# Nanobody design against a thioredoxin-like protein

The target is a thioredoxin-like fold domain-containing protein from Bacillales.

Target sequence: MNKNDLIEIFPSVVTNQTDCCDSDNNSEEGCCEESNQFFEESLELKEQLKEHFDKLVNVHLYNYELSMDRVLAQKKLSQLIQERGFGNISEDSVLRYVTPAVVVNGTLVSFATKPQMESVLKVLNK

Starting nanobody, numbered sequentially along the chain: QVQLQESGGGLVQTGGSLRLSCKASGRTFSLQIMAWSRQAPGKQREFVASIILSAGFAYYSGSVKGRFTVSRDNAKETVYLQMNDLKPEDSAVYYCAASEVAYLGEEPEDFDYWGRGTQVTVSS

Folding the sequences together gives this model.
């Protein structure tokens, strides 16, 4: 392992932690609960990485409430999808179609599927 | 347990087309990726293409890009490899592979399950 390894986790935008319940639908039981289902998988991966590596790797969990994180995620994932040959997905649409995603040291490890510790280990143990 | 069954191989002339199928059975709900590799006599197994089952995004080796298309039918738990503009160097045993790990890998050790293979022969 290298102390400067960087693991970037792009959670699913369908969490709707800001879109569903903040739009005056706070009495809608189940709405926010449904939007959290895949975001929790990204949080779980972050916790697994911290437990396994402690401080030996750098883990960044993107927060789309921060405009810089959202813009950077859009640009980076759109570029990585194109570079890996999966076609062109516009920056405006990429978070909806590509998240959740995991990037290790600039390499796209997985996207549009459940984030898994095993996928990160396959790259880091190479 | 997951079992993979390839079908659709055969003899075809240069420039022709062929469609391979791979049906997955067993505990298929845990599969994340399905892929195709091939092996010609005396050569190492070569990655051909893969598909992310949840999203349908596909990735190809440089040697087949533009000529081959991978697709899926979730209802039938089947992936397909459409091979167009076939060349003699495409002759090989084609293997279906699958993984429960969502890793965009191309090496044989990156896949948990393998089929028995189907022969594709492209004549001059």

All structures and effects on binding here are computed from a model of the interface, not measured.

## The CDR2 and CDR3 contacts

Where does S54Q/A58Y/V101H stand relative to the starting nanobody in predicted binding? In the binder's CDR2, S54 hydrogen-bonds to the backbone of target A112 and A58 grazes target G85 and F86. In CDR3, V101 rests against the target helix at E118, S119 and K122.

Prediction: Far behind. The model cannot place this variant reliably. A ring at 101 may crowd the helix, but no replacement is tested alone. The starting design remains the current lead.

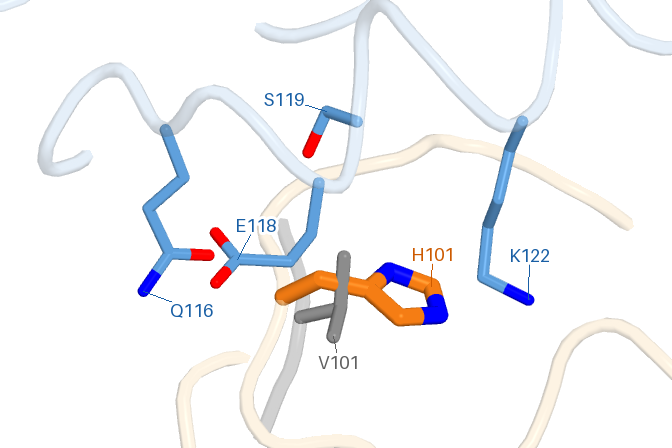
V101H beside target Q116, E118, S119 and K122, with the old side chain gray, the new one orange and target residues blue. Dashes in these pictures mark polar contacts in a single prediction; the text goes by what most predictions agree on, which may be fewer bonds.

True or false: A55M/F57V/Y103F would boost affinity. Binder A55 skims target A112, and F57 lies against target F86, I89, F111 and A112. Y103 contacts target V109, S119, K122 and V123 and hydrogen-bonds to K126.

Prediction: False; affinity drops sharply. No dependable complex emerges. Valine offers less hydrophobic surface at 57, and phenylalanine lacks the hydroxyl at 103; either could matter.

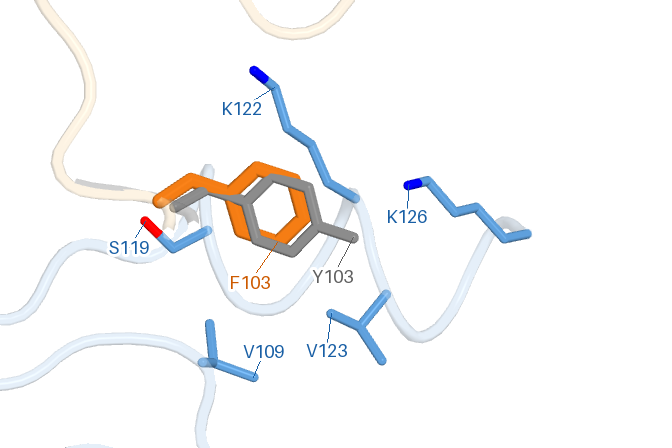
Y103F with target V109, S119, K122, V123 and K126.

Does S54R/A55P/A102Q make the binder less effective? Binder S54 and A55 sit by target A112. A102 touches target T113, and its backbone hydrogen-bonds to Q116 and S119.

Prediction: Yes, much less effective. The binding mode becomes uncertain. Glutamine may be too large where the backbone approaches so closely, or proline may distort CDR2.

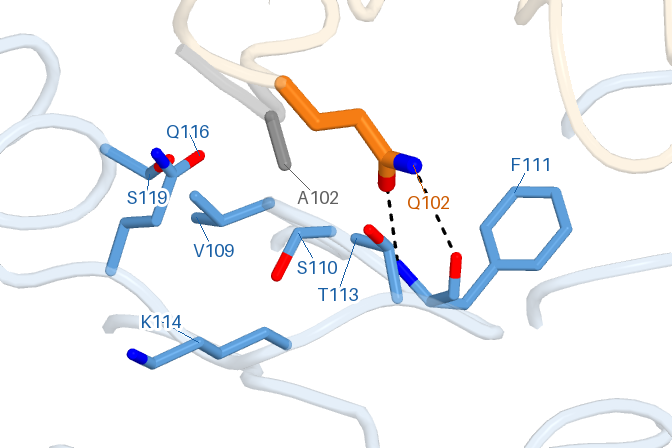
A102Q with target V109, S110, F111, T113, K114, Q116 and S119.

If built, would A58L/Y59F/A102V/L104I beat the current lead? Besides changing 58 and 102, it alters binder Y59, which leans on target R84 and F86, and L104. That leucine nestles among target R84, F86 and strand residues L108 to F111, with backbone hydrogen bonds to R84 and V109.

Prediction: Probably not; it would fall far short. Its position on the target is unresolved. Valine and isoleucine branch next to the backbone, which might disturb the close fit of CDR3.

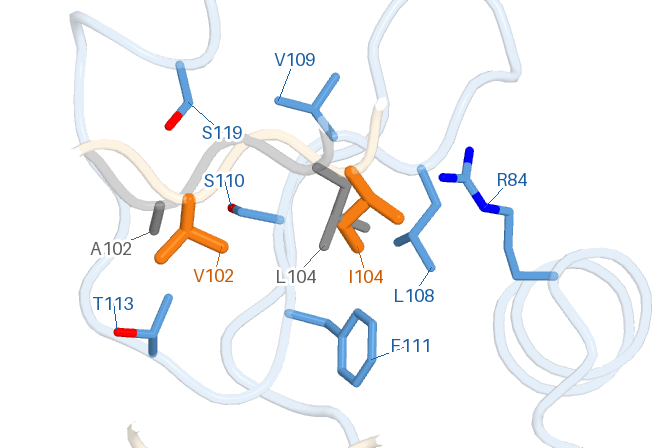
L104I and A102V with target R84, L108, V109, S110, F111, T113 and S119.

## Around target K122 and T113

Where does D110Y stand against the current lead? Binder D110, in CDR3, forms a salt bridge with target K122.

Prediction: Behind it. The model finds no trustworthy arrangement. This lone replacement suggests that a small acidic side chain suits the lysine's surroundings better than a neutral ring.

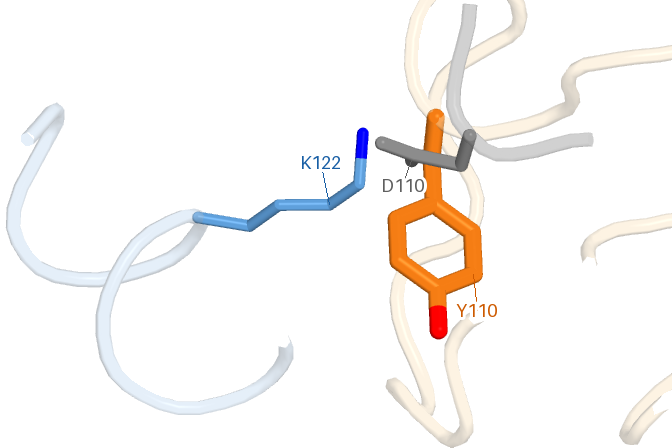
D110Y beside target K122.

True or false: F29S/S54Q/Y59R/V101T would raise affinity. Binder F29, in CDR1, has no lasting target contact. S54 bonds to target A112, Y59 rests on R84 and F86, and V101 meets the helix around S119.

Prediction: True, affinity goes up. S29 stays clear of the target, Q54 only brushes target A112 and T113, and R59 keeps the F86 contact despite nearing positively charged R84. T101 retains valine's contacts. Binder Y103 and D110 gain backbone hydrogen bonds to target S119 and K122, respectively, while A102 loses touch with T113.

Threonine, shaped like valine but polar, may suit this polar helix face, though credit cannot be assigned. All four replacements enter the current lead.

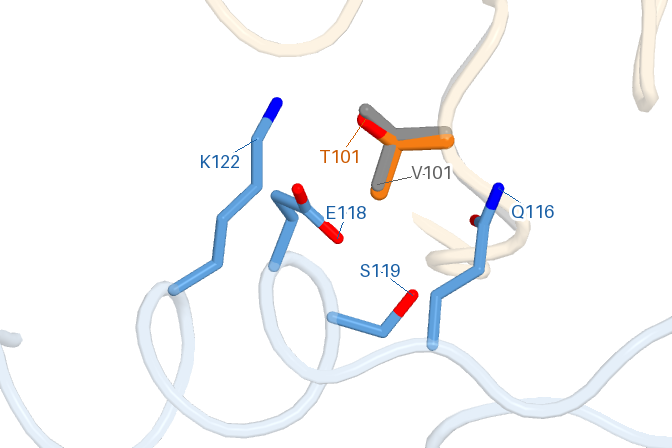
V101T with target Q116, E118, S119 and K122.

Does Q32K weaken binding? Binder Q32, in CDR1, hydrogen-bonds to target T113.

Prediction: No, it strengthens binding, and K32 is carried forward. The lysine loses that bond and only grazes target T113 and Q116, so the contacts do not explain the gain.

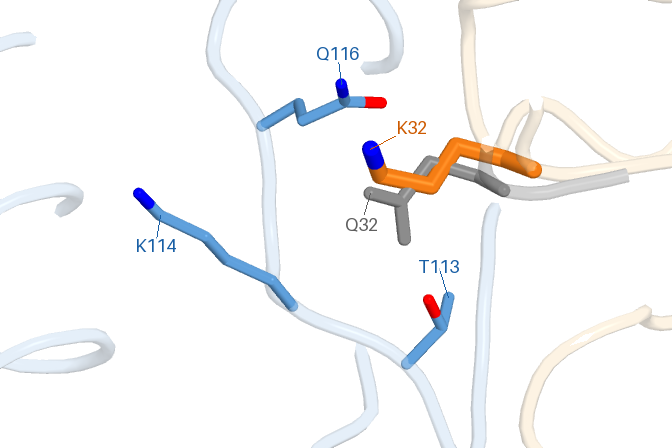
Q32K with target T113, K114 and Q116.

Would K32Q/Q54R/R59Y/T101L, once made, outdo the current lead? Binder K32 and Q54 lightly touch the target loop around T113. R59 lies along target R84, G85 and F86, and T101 against E118, S119 and K122.

Prediction: Probably not; it would trail badly. Q32 regains its bond to target T113, and Y59 keeps arginine's neighbors. R54 contacts target F38 and T113 and forms a salt bridge with E41. L101 shifts from target K122 toward Q116.

Binder Y103 and D110 lose their backbone bonds to the helix, and D110 switches its salt bridge from target K126 to K122. Leucine may unsettle CDR3, and the added contacts apparently do not compensate.

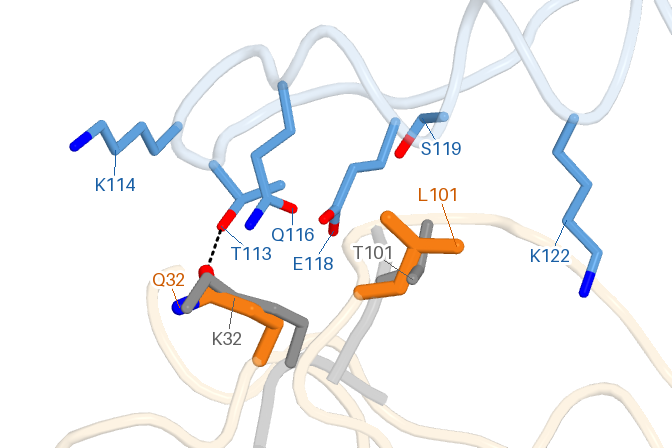
T101L and K32Q with target T113, K114, Q116, E118, S119 and K122.

How does K32E/Q54S/T101I compare with the current lead? Again, binder K32 and Q54 skim the target's T113 loop while T101 sits against the helix.

Prediction: Far behind. E32 hydrogen-bonds to target T113, S54 recovers its bond to the A112 backbone, and I101 keeps threonine's partners. Binder D110 loses its backbone bond to target K122. These contacts hardly explain so large a drop, although extra bulk at 101 is again a suspect.

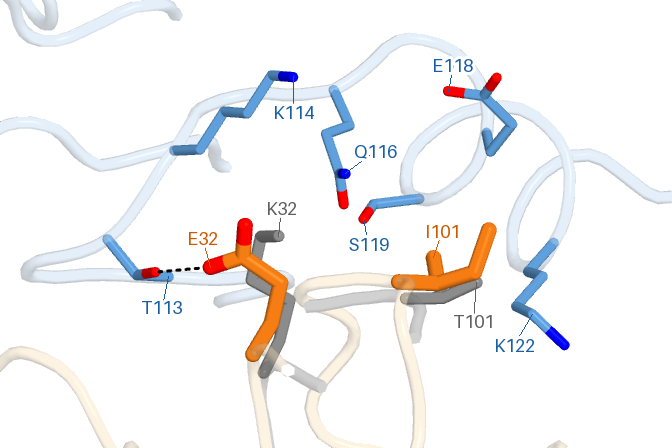
T101I and K32E with target T113, K114, Q116, E118, S119 and K122.

## The target strand and its neighbors

True or false: K32R/F57P/L104I would improve affinity. Binder K32 has only glancing contacts. F57 covers target F86, I89, Y97, F111 and A112, while L104 lies between F86 and the strand.

Prediction: False; affinity falls steeply. No convincing complex forms in the model. Proline removes the aromatic ring and isoleucine reshapes the strand contact, so both hydrophobic anchors may suffer.

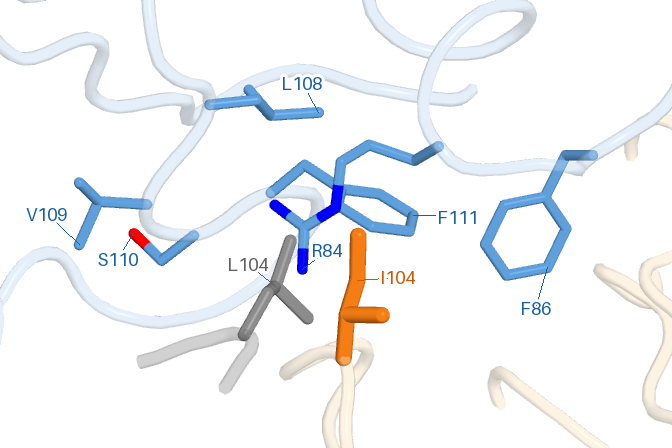
L104I with target R84, F86, L108, V109, S110 and F111.

Is the binder less effective with A58N/T101L/Y103F/L104N? Binder A58 grazes target G85 and F86. T101 and Y103 line the helix around target S119 and K122, and L104 meets the strand.

Prediction: Yes, far less effective. Its placement is unreliable. Asparagine puts a polar amide into leucine's largely hydrophobic site, one plausible cost among several.

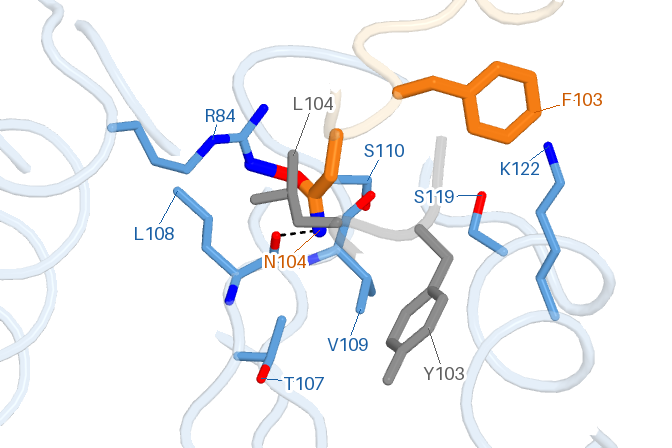
L104N and Y103F with target R84, T107, L108, V109, S110, S119 and K122.

Assuming Q54K/R59Y/A102G were built, would it beat the current lead? Binder Q54 brushes target A112 to K114, R59 lies along R84 to F86, and the A102 backbone bonds to target Q116.

Prediction: Probably not; it would fall well short. The model settles on no clear binding mode. Lysine near target K114 could be repelled, but the cause is not isolated.

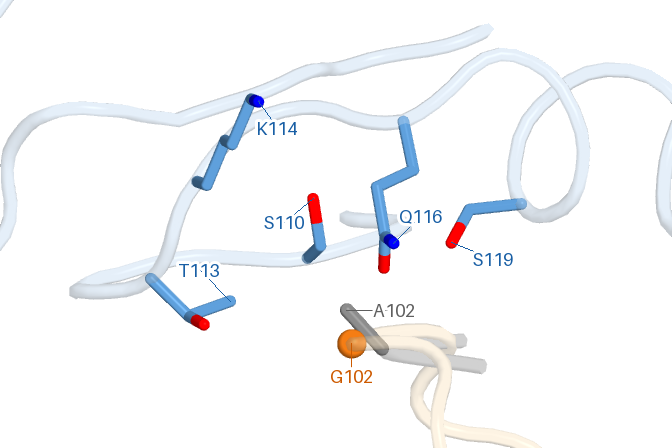
A102G with target S110, T113, K114, Q116 and S119.

Where does A55P/R59Y/A102F rank against the current lead? Binder A55 skims target A112, R59 contacts R84 to F86, and A102 holds Q116 through its backbone.

Prediction: Far behind, without a dependable structure for the complex. Phenylalanine may overfill position 102, as glutamine and valine may have done. Proline at 55 and the loss of R59 are also candidates.

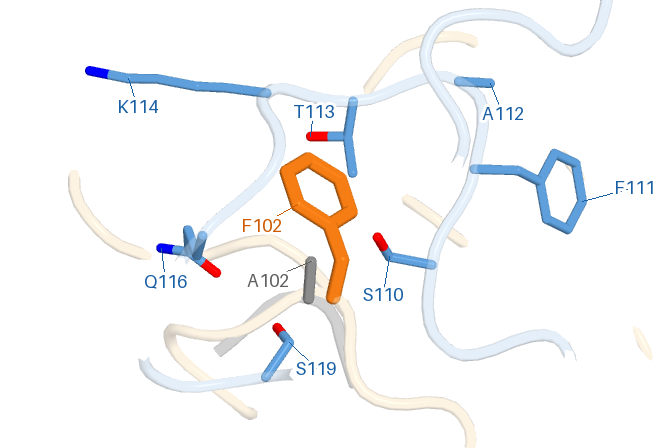
A102F, overlaid on the current lead's pose, with target S110, F111, A112, T113, K114, Q116 and S119.

## The F86 patch and the Q116 loop

True or false: F57Y would boost affinity. Binder F57 sits against target F86, I89, Y97, F111 and A112.

Prediction: False; affinity goes down. Y57 keeps most of those contacts but trades packing against target Y97 for a hydrogen bond to its backbone. The bond probably fails to repay the cost of putting a hydroxyl into a hydrophobic patch.

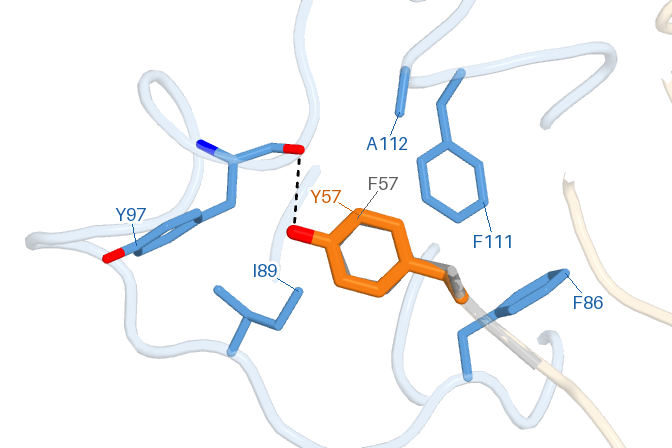
F57Y with target F86, I89, Y97, F111 and A112.

Does F57L/T101F/Y103F/L104A reduce binding? Binder F57 and L104 share target F86 and F111, while T101 and Y103 share target S119 and K122.

Prediction: Yes, greatly. The model cannot position it with confidence. Shrinking both hydrophobic anchors probably leaves gaps, and a ring at 101 may add crowding.

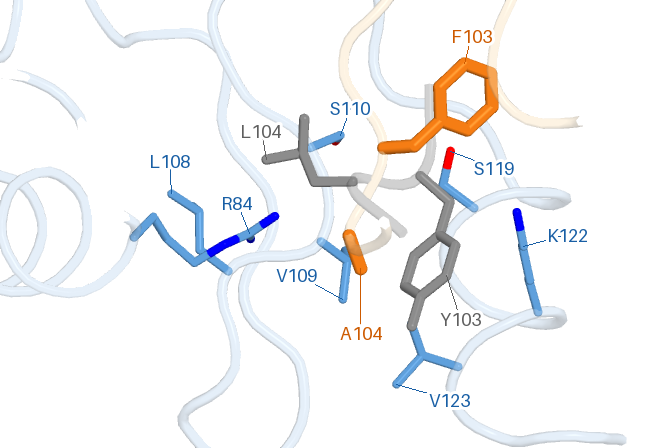
L104A and Y103F with target R84, L108, V109, S110, S119, K122 and V123.

Would K32Q/A58T/A102G, if built, surpass the current lead? Binder K32 grazes target T113 and Q116, A58 grazes G85 and F86, and A102 makes a backbone bond to Q116.

Prediction: Most likely, yes, and all three are carried forward. Q32 now rests on target T113 and hydrogen-bonds to Q116 and the K114 backbone. T58 remains peripheral, and G102 keeps the backbone bond. Binder L104 gains packing against target R84 as R59 loses both its packing and its charge conflict there. Binder E100 loses its backbone bond to target Q116.

Glycine may let the loops settle so that glutamine reaches more partners. Yet K32Q and A102G each appeared in a losing variant, so any benefit seems to depend on context.

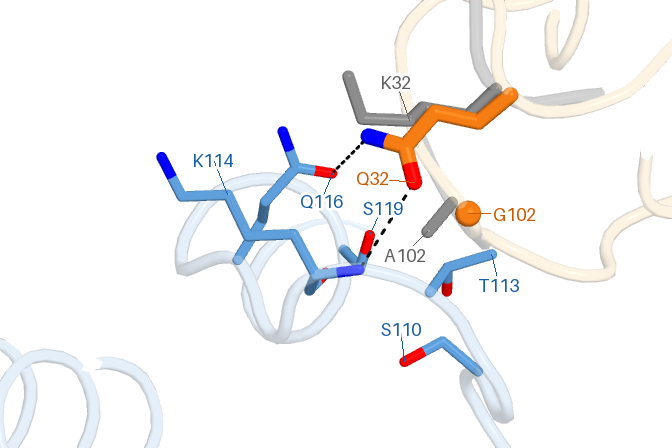
A102G and K32Q with target S110, T113, K114, Q116 and S119.

Where does I52V/E100D/L104T stand relative to the current lead? Binder I52 touches target F111, E100 skims Q116, and L104 contacts R84, F86 and L108 to F111.

Prediction: Behind it. V52 and D100 keep their partners. T104 preserves the backbone bonds and adds hydrogen bonds to target R84 and the L108 backbone, but packs against only F86 and F111. Binder Q32 loses its bonds to target K114 and Q116, F57 leaves A112, and R59 again nears R84. The new polar bonds seem a poor substitute for leucine's hydrophobic bulk.

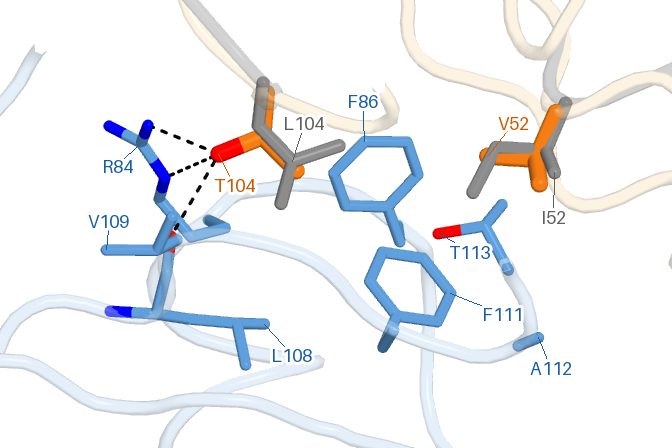
L104T and I52V with target R84, F86, L108, V109, F111, A112 and T113.

## What the target wants from a binder

The best design carries F29S/S54Q/A58T/Y59R/V101T/A102G, with position 32 back to glutamine. It is predicted to bind far better than the start, through a confidently modelled interface.

Final sequence: QVQLQESGGGLVQTGGSLRLSCKASGRTSSLQIMAWSRQAPGKQREFVASIILQAGFTRYSGSVKGRFTVSRDNAKETVYLQMNDLKPEDSAVYYCAASETGYLGEEPEDFDYWGRGTQVTVSS

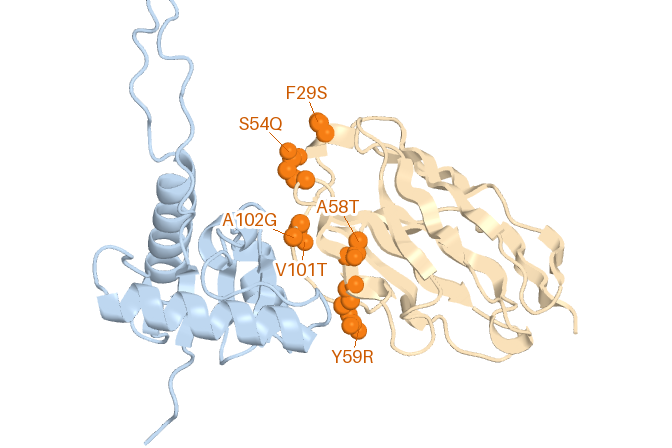
The final complex, with the target pale blue, the binder pale orange and side chains that differ from the start as orange spheres.

The predictions favor hydrophobic packing around target F86 and F111, supplied by binder F57 and L104, with I52 alongside. L104 also pairs its backbone with target V109. Every variant replacing F57 or L104 loses, though only F57Y is tested alone.

Along the target helix, they favor small, polar T101 and a tyrosine at 103 that reaches target K126. Binder position 102 does best as glycine or alanine, bonding through its backbone to target Q116. Q32 serves the same target loop in the final combination, although lysine wins in an earlier setting. R59 ends up touching target F86 and bonding to the R84 backbone. D110 is preferred to tyrosine, though its salt bridge is absent from the final model.

The predictions argue against larger side chains at 101 and 102, although that evidence comes from combined replacements. They also discourage trading hydrophobic packing at 57 or 104 for extra hydrogen bonds.